Mutations in a minibinder for a glutaredoxin-like protein

The surface covered by the binder centres on a loop bearing a tryptophan and a cysteine, and extends to the start of the next helix and a neighbouring patch of charged residues. It belongs to a eukaryotic protein similar to glutaredoxin. All structures and binding effects described here are computed, and none has been measured.

Target sequence: MAASKAKVQSIIEENPVAVFSKSWCPYCRQAKQLLSESGAKFYAIELDQVDDGSAIQSALGEMTGQTTVPSIFIAQKHIGGNSDLQSKRRELKNMLKSAGAL

Starting binder, a helical protein of 88 residues: SMIRDFVRLLENSDDPDAKKLLKAFKKFARKSGLEKEVAAMVTTGAGSEPENIKIMQQFYIYLMVNEPKLVPAFEKTMNKVDALRAAQ

In silico complex, binder last:
């Protein structure tokens, strides 16, 4: 648990946009698509494809209150899931620019 | 295999939602012309990882349109599949 939280924190600190994702999830695909359409540089980790994915997902739940994917961070701030990202569509380019992600 | 583990989890579950989800998956495979491919994936582990992922993405979309009440059960099952595969 502590190691998984440290890994989540490292990913968030190292990447202006971080998407915790699962490859079989169309909501994750939608979130990544919106970020791409907005010109974002983002890091996505596919939790179903890494050995510690379940531990990372549990750590996200403890840290943010959200265990579901996608779990999206911009400038180290937890945005939420796909619906939360889509709701910010109009302001997204400015958020990404401020984060240094364009 | 993702699909093999998915089907085996549902077959071994006493949860009524798991039984409904398995029935929906079989119906999906039949309607999509994937019955032969899915049967091979379940019995022999055939099919690549990308092929398994694509089929499960298609099934997820099928559920969102046709059986939306089963989407939570699908997500829960796939999280268990991911955990099993990570432990291997």
């Amino acid at each position: 648990m502590a190691a998984s939280k440290a890994k989540v924190q490292s990913i968030i600190e190292e990447n202006p946009v971080a998407v915790f994702s699962k490859s079989w999830c169309p909501y994750c695909r939608q979130a990544k698509q919106l970020l791409s359409e907005s010109g974002a540089k983002f890091y996505a980790i596919e939790l179903d494809q890494v050995d510690d994915g379940s531990a990372i997902q549990s750590a996200l739940g403890e840290m943010t209150g959200q265990t579901t994917v996608p779990s999206i961070f911009i400038a180290q701030k937890h945005i939420g899931g796909n619906s939360d990202l889509q709701s910010k569509r109009r302001e997204l380019k400015n958020m990404l620019k401020s984060a240094g992600a364009l | 295999s993702m699909i093999r583990d998915f089907v085996r989890l549902l077959e071994n579950s006493d949860d009524p939602d798991a039984k409904k989800l398995l029935k929906a998956f079989k119906k999906f495979a039949r309607k999509s012309g994937l019955e032969k491919e899915v049967a091979a994936m379940v019995t022999t582990g055939a099919g690549s990882e990308p092929e398994n992922i694509k089929i499960m993405q298609q099934f997820y979309i099928y559920l969102m349109v046709n059986e939306p009440k089963l989407v939570p059960a699908f997500e829960k099952t796939m999280n268990k599949v991911d955990a099993l595969r990570a432990a291997q």

Binder helix 4 places I53 against target S23, Q57 against S23 and W24, Y60 across W24 to Y27, and M64 against Y27. From helix 5, binder F74 and M78 rest on target W24, while N79 and D82 engage target K22. Binder M2 reaches target W24 from helix 1. Each step mutates the reference, meaning the best binder so far, and is compared with it.

The first step changes Q to Y at position 57 and M to F at position 78, and is predicted to weaken binding. Both original residues lie against target W24, and binder Q57 also hydrogen bonds to the backbone of target S23. The variant cannot be placed reliably. Two added rings may crowd the tryptophan, but their effects cannot be separated.

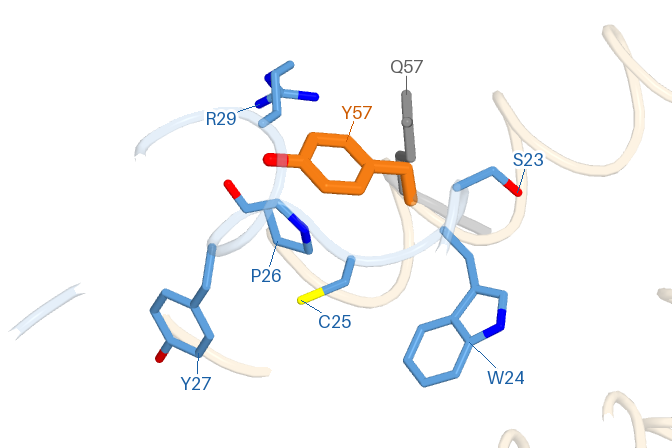
Q to Y at position 57, overlaid on the reference pose, with the old side chain gray, the new one orange, and target S23 to Y27 and R29 blue. Here and below, any dashes link polar atoms that lie close in one sampled model; only those that persist from model to model count as bonds in the text.

With N to E at position 79, predicted affinity falls. The asparagine on helix 5 hydrogen bonds to target K22, whereas glutamate only grazes it, and binder Y60 loses contact with target C25. An opposite charge near the lysine apparently does not guarantee a better interaction.

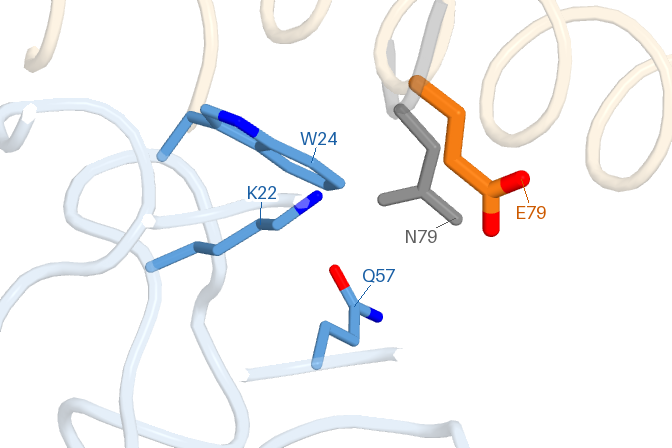
N to E at position 79, with target K22, W24 and Q57.

Changing Y to H at position 60 and N to I at position 79 is expected to give a much weaker binder. No dependable pose emerges. Isoleucine cannot keep the side-chain hydrogen bond to target K22, and the smaller, more polar histidine may cover target W24 to Y27 poorly.

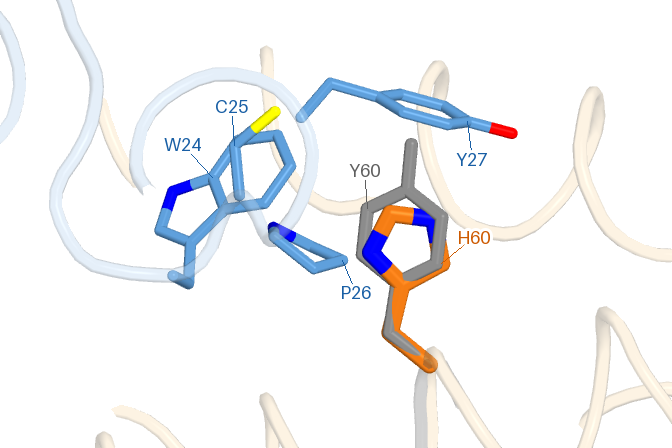
Y to H at position 60, overlaid on the reference pose beside target W24 to Y27.

The next step pairs M to R at position 78 with N to Y at position 79, and predicted affinity drops sharply. The bound arrangement is uncertain. Plausibly, a charge suits target W24 less well than methionine does, or tyrosine is too bulky to reproduce the bond to target K22.

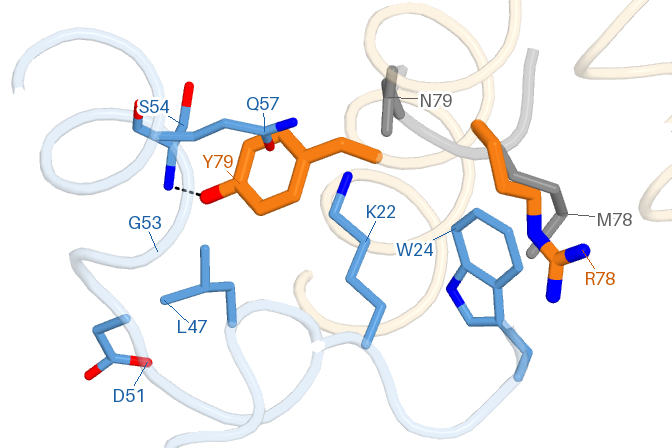
M to R at position 78 and N to Y at position 79, with target residues including K22 and W24.

Combining M to L at position 2 with E to H at position 75 is predicted to diminish binding. Leucine only brushes target W24, where methionine rests against it, and histidine loses the glutamate's faint contact with that ring from helix 5. Binder M56 gains contact with target W24, but binder Y60 no longer packs against target C25.

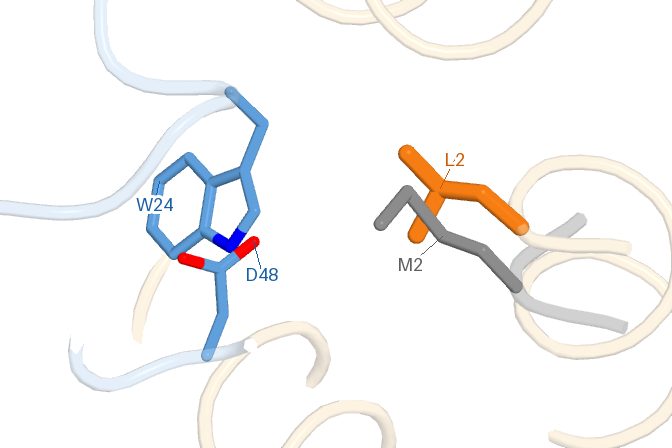
M to L at position 2, with target W24 and D48.

A variant with Q to N at position 57 and I to F at position 61, both in helix 4, is less likely to bind, by the model. Its placement is unresolved. The shorter amide may fall short of the target S23 backbone, while phenylalanine adds bulk where isoleucine only skims target R29.

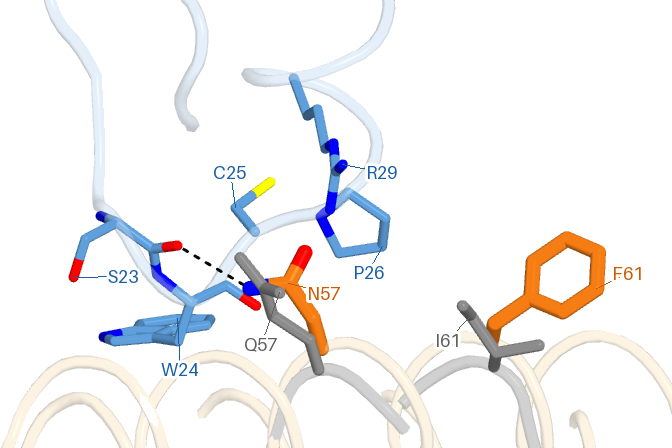
Q to N at position 57 and I to F at position 61, with target S23 to P26 and R29.

Changing D to I at position 5 is predicted to strengthen binding. Neither residue makes a lasting contact with the target, so the contacts do not explain the gain. Isoleucine might suit the packing of helix 1 better. This variant becomes the reference.

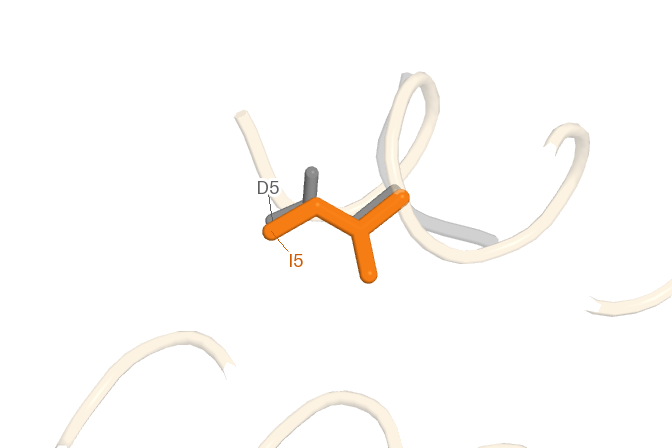
D to I at position 5, with no target residue close enough to draw.

With E to I at position 49 and M to A at position 56, both in helix 4, predicted affinity rises. Position 49 gives up a marginal contact with target Q49, and position 56 stays at the fringe of target W24. Elsewhere, binder R85 gains a hydrogen bond to the backbone of target D48. The benefit may be indirect, and neither mutation can be credited alone. Both are carried forward.

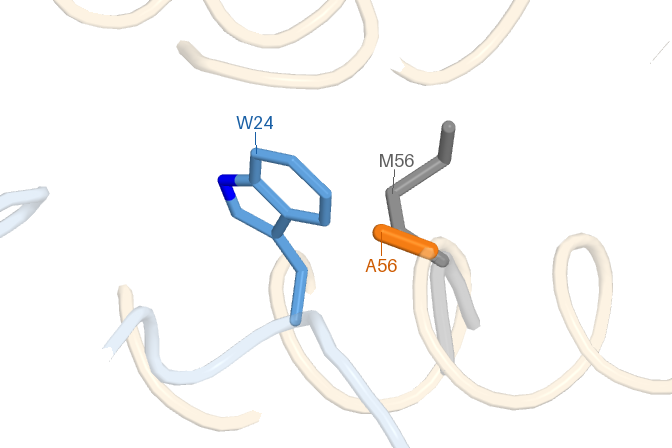
M to A at position 56, with target W24.

The mutation E to Q at position 75 is predicted to weaken binding. Both side chains touch target W24 only lightly, and binder F74 gains packing against that ring. The main chemical difference is the lost charge, but the contacts do not show why it would matter.

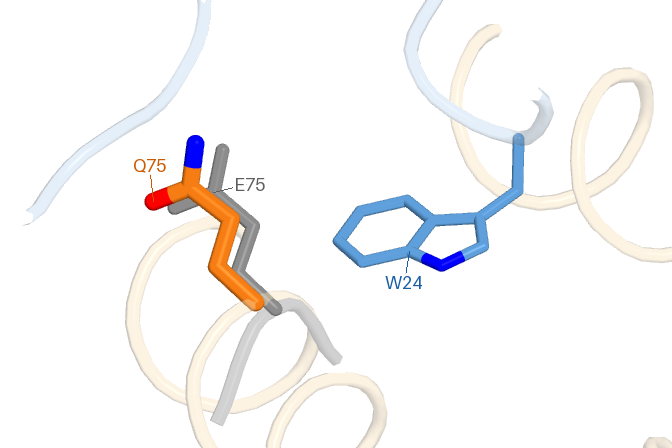
E to Q at position 75, with target W24.

Introducing I to H at position 53 and M to Y at position 64 makes the design far less likely to bind, by the model. The original residues rest on target S23 and Y27, respectively, and the variant has no trustworthy pose. Rigid, partly polar rings may fit these sites less well than aliphatic chains.

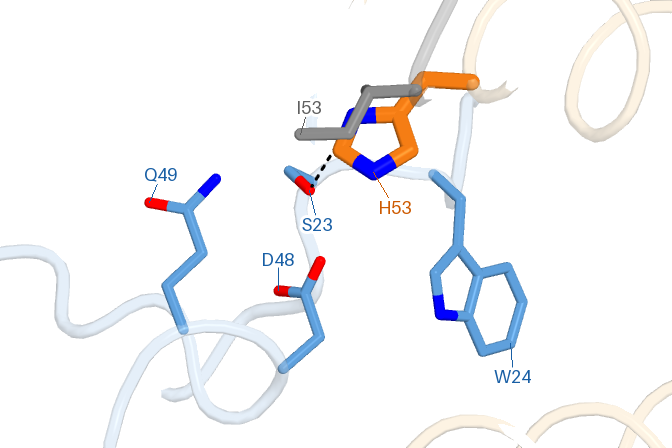
I to H at position 53, with target S23, W24, D48 and Q49.

After R to Y at position 85, predicted affinity falls steeply. The hydrogen bond from helix 5 to the target D48 backbone disappears, and tyrosine finds no stable contact, although binder D82 gains packing against target W24. Arginine's reach and positive charge probably suit this acidic loop.

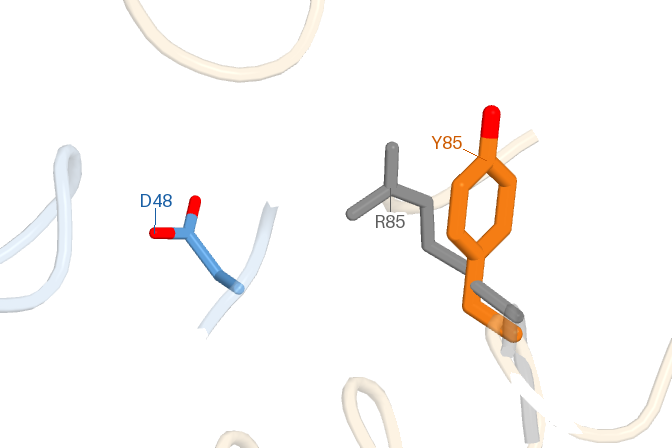
R to Y at position 85, with target D48.

The step combining E to M at position 75 with N to Y at position 79 is expected to yield a far weaker binder. The complex cannot be modelled with confidence. Loss of the acid beside target W24, or of the amide that bonds to target K22, could be responsible.

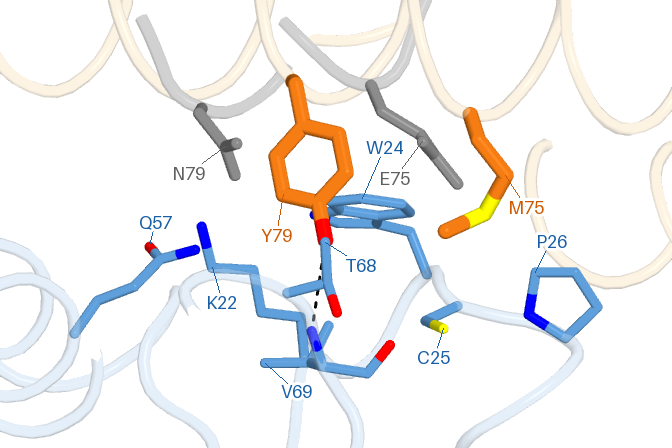
E to M at position 75 and N to Y at position 79, with target residues including K22 and W24.

Together, I to G at position 53 and M to I at position 78 are predicted to diminish binding greatly. With no reliable pose, the reasons are inferred. Glycine removes the side chain that meets target S23 and may loosen helix 4, while branched isoleucine may not follow target W24 as methionine does.

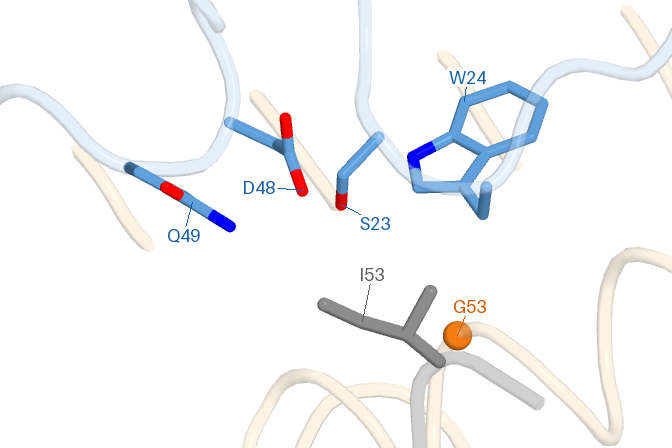
I to G at position 53, with target S23, W24, D48 and Q49.

Changing A to S at position 39 leaves predicted affinity essentially unchanged. This helix 3 site has no persistent contact with the target in either form, and the reference keeps alanine.

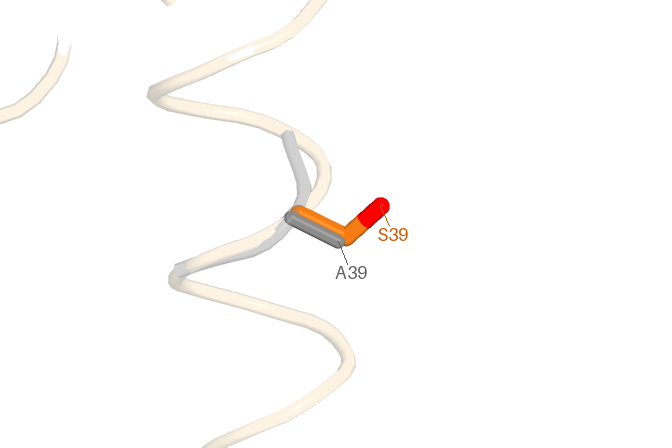
A to S at position 39, with no target residue close enough to draw.

Pairing N to E at position 79 with R to V at position 85 is predicted to weaken binding severely. Here glutamate forms a salt bridge with target K22, and binder D82 gains packing against target W24. However, valine loses the bond to the target D48 backbone, and binder A86 leaves target D51. The new ion pair appears insufficient to compensate.

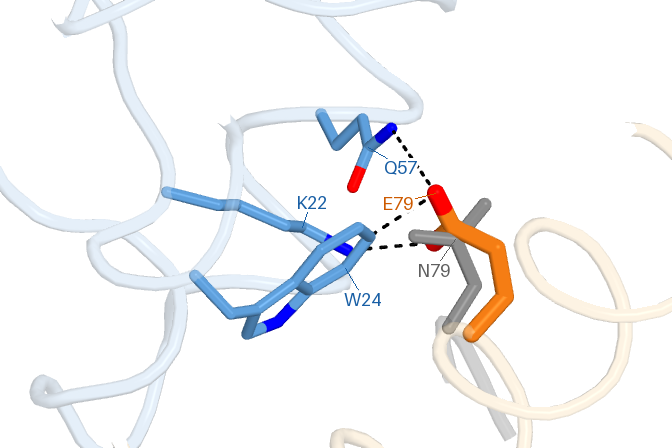
N to E at position 79, with target K22, W24 and Q57.

With D to F at position 82, the design is much less likely to bind, by the model. This helix 5 aspartate forms a salt bridge with target K22 and a hydrogen bond to target W24, despite lying near the like charge of target D48. The variant's pose is uncertain, but phenylalanine can supply neither bond, which probably outweighs any relief of repulsion.

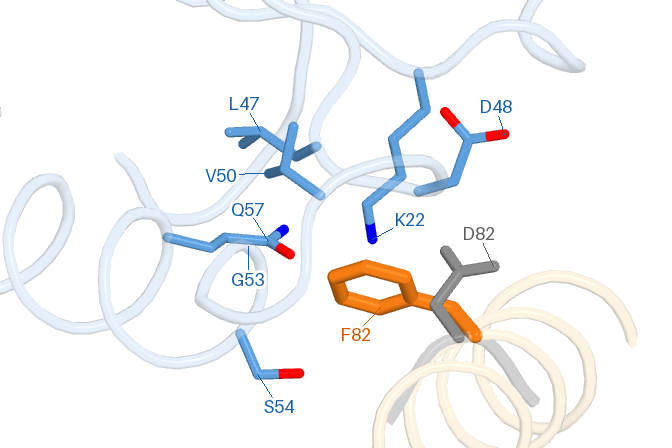
D to F at position 82, with target residues including K22 and D48.

Changing M to I at position 2 and Y to M at position 60 is predicted to boost binding. Position 2 loses its faint contacts with target W24 and D48, while M60 covers the same stretch as tyrosine, target W24 to Y27. Binder I53 and F74 gain packing against target W24, and binder M64 against target P26. Flexible methionine may let the helices settle more closely, although its contribution is not isolated. Both mutations enter the reference.

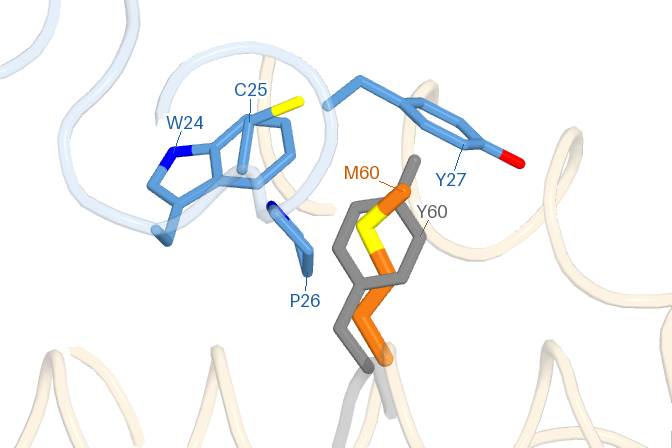
Y to M at position 60, with target W24 to Y27.

The mutation E to F at position 75 is expected to give a much weaker binder. Glutamate now rests on target W24 in the reference, and phenylalanine extends that contact to C25 and Y27. Binder M60, however, loses its packing against target W24, suggesting that the new ring competes with an existing contact.

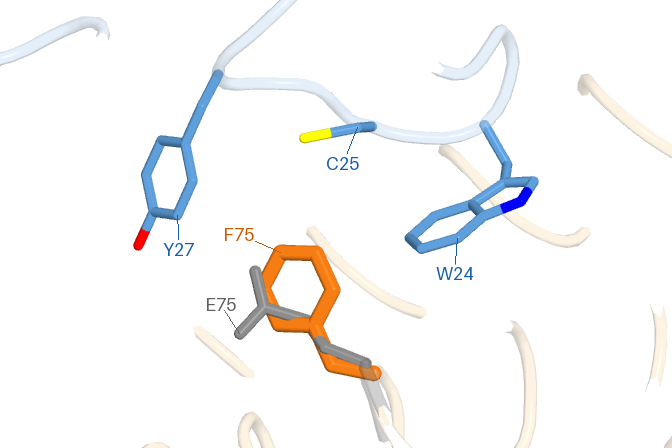
E to F at position 75, with target W24, C25 and Y27.

With I to K at position 53, predicted affinity falls sharply. Lysine trades packing against target S23 and W24 for a hydrogen bond to S23 and a salt bridge with target D48. Meanwhile, binder E75 loses its packing against target W24, and binder R85 its bond to the target D48 backbone. Lysine may be displacing arginine from the acidic loop.

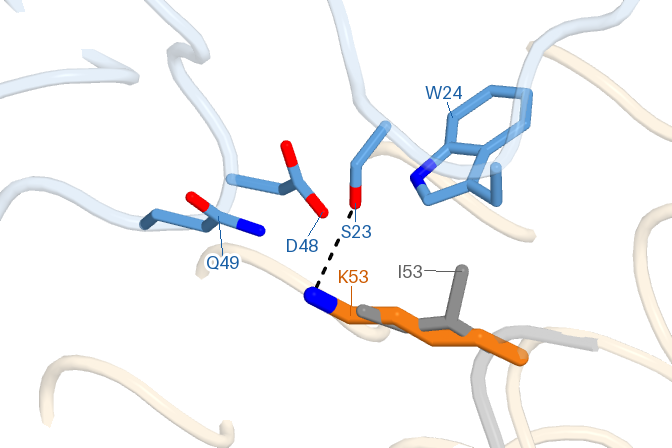
I to K at position 53, with target S23, W24, D48 and Q49.

The best design overall carries M to I at position 2, D to I at position 5, E to I at position 49, M to A at position 56 and Y to M at position 60. Its interface is modelled with confidence, and it is expected to be a far stronger binder than the starting design.

Final sequence: SIIRIFVRLLENSDDPDAKKLLKAFKKFARKSGLEKEVAAMVTTGAGSIPENIKIAQQFMIYLMVNEPKLVPAFEKTMNKVDALRAAQ

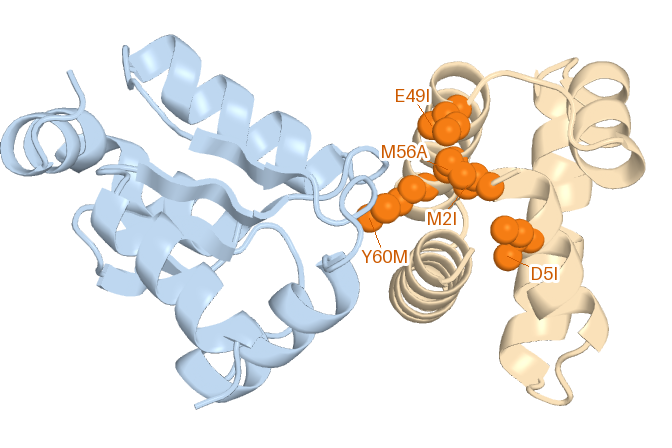
The final complex, with the target pale blue, the binder pale orange and side chains that differ from the start as orange spheres.

The predictions favor a largely nonpolar cover over target S23 to Y27. Binder I53, M60, F74 and M78 surround target W24, with E75 alongside, while binder I61 and M64 meet target P26 and M64 also meets Y27. Binder Q57 adds an amide long enough to reach the target S23 backbone. At the charged patch, the predictions favor a small amide at binder position 79 for target K22, an aspartate at 82 for target K22 and W24, and an arginine at 85 for the target D48 backbone, with the small binder A86 against target D51.

They disfavor aromatic replacements at binder positions 75, 82 and 85, glutamine at 75, glutamate at 79 and lysine at 53. Replacements at 57, 61, 64 and 78 also fare poorly, though only paired mutations support this. An added salt bridge or a broader contact is not favored when it displaces existing interactions, whereas changes at or beyond the edge of the interface can raise predicted affinity.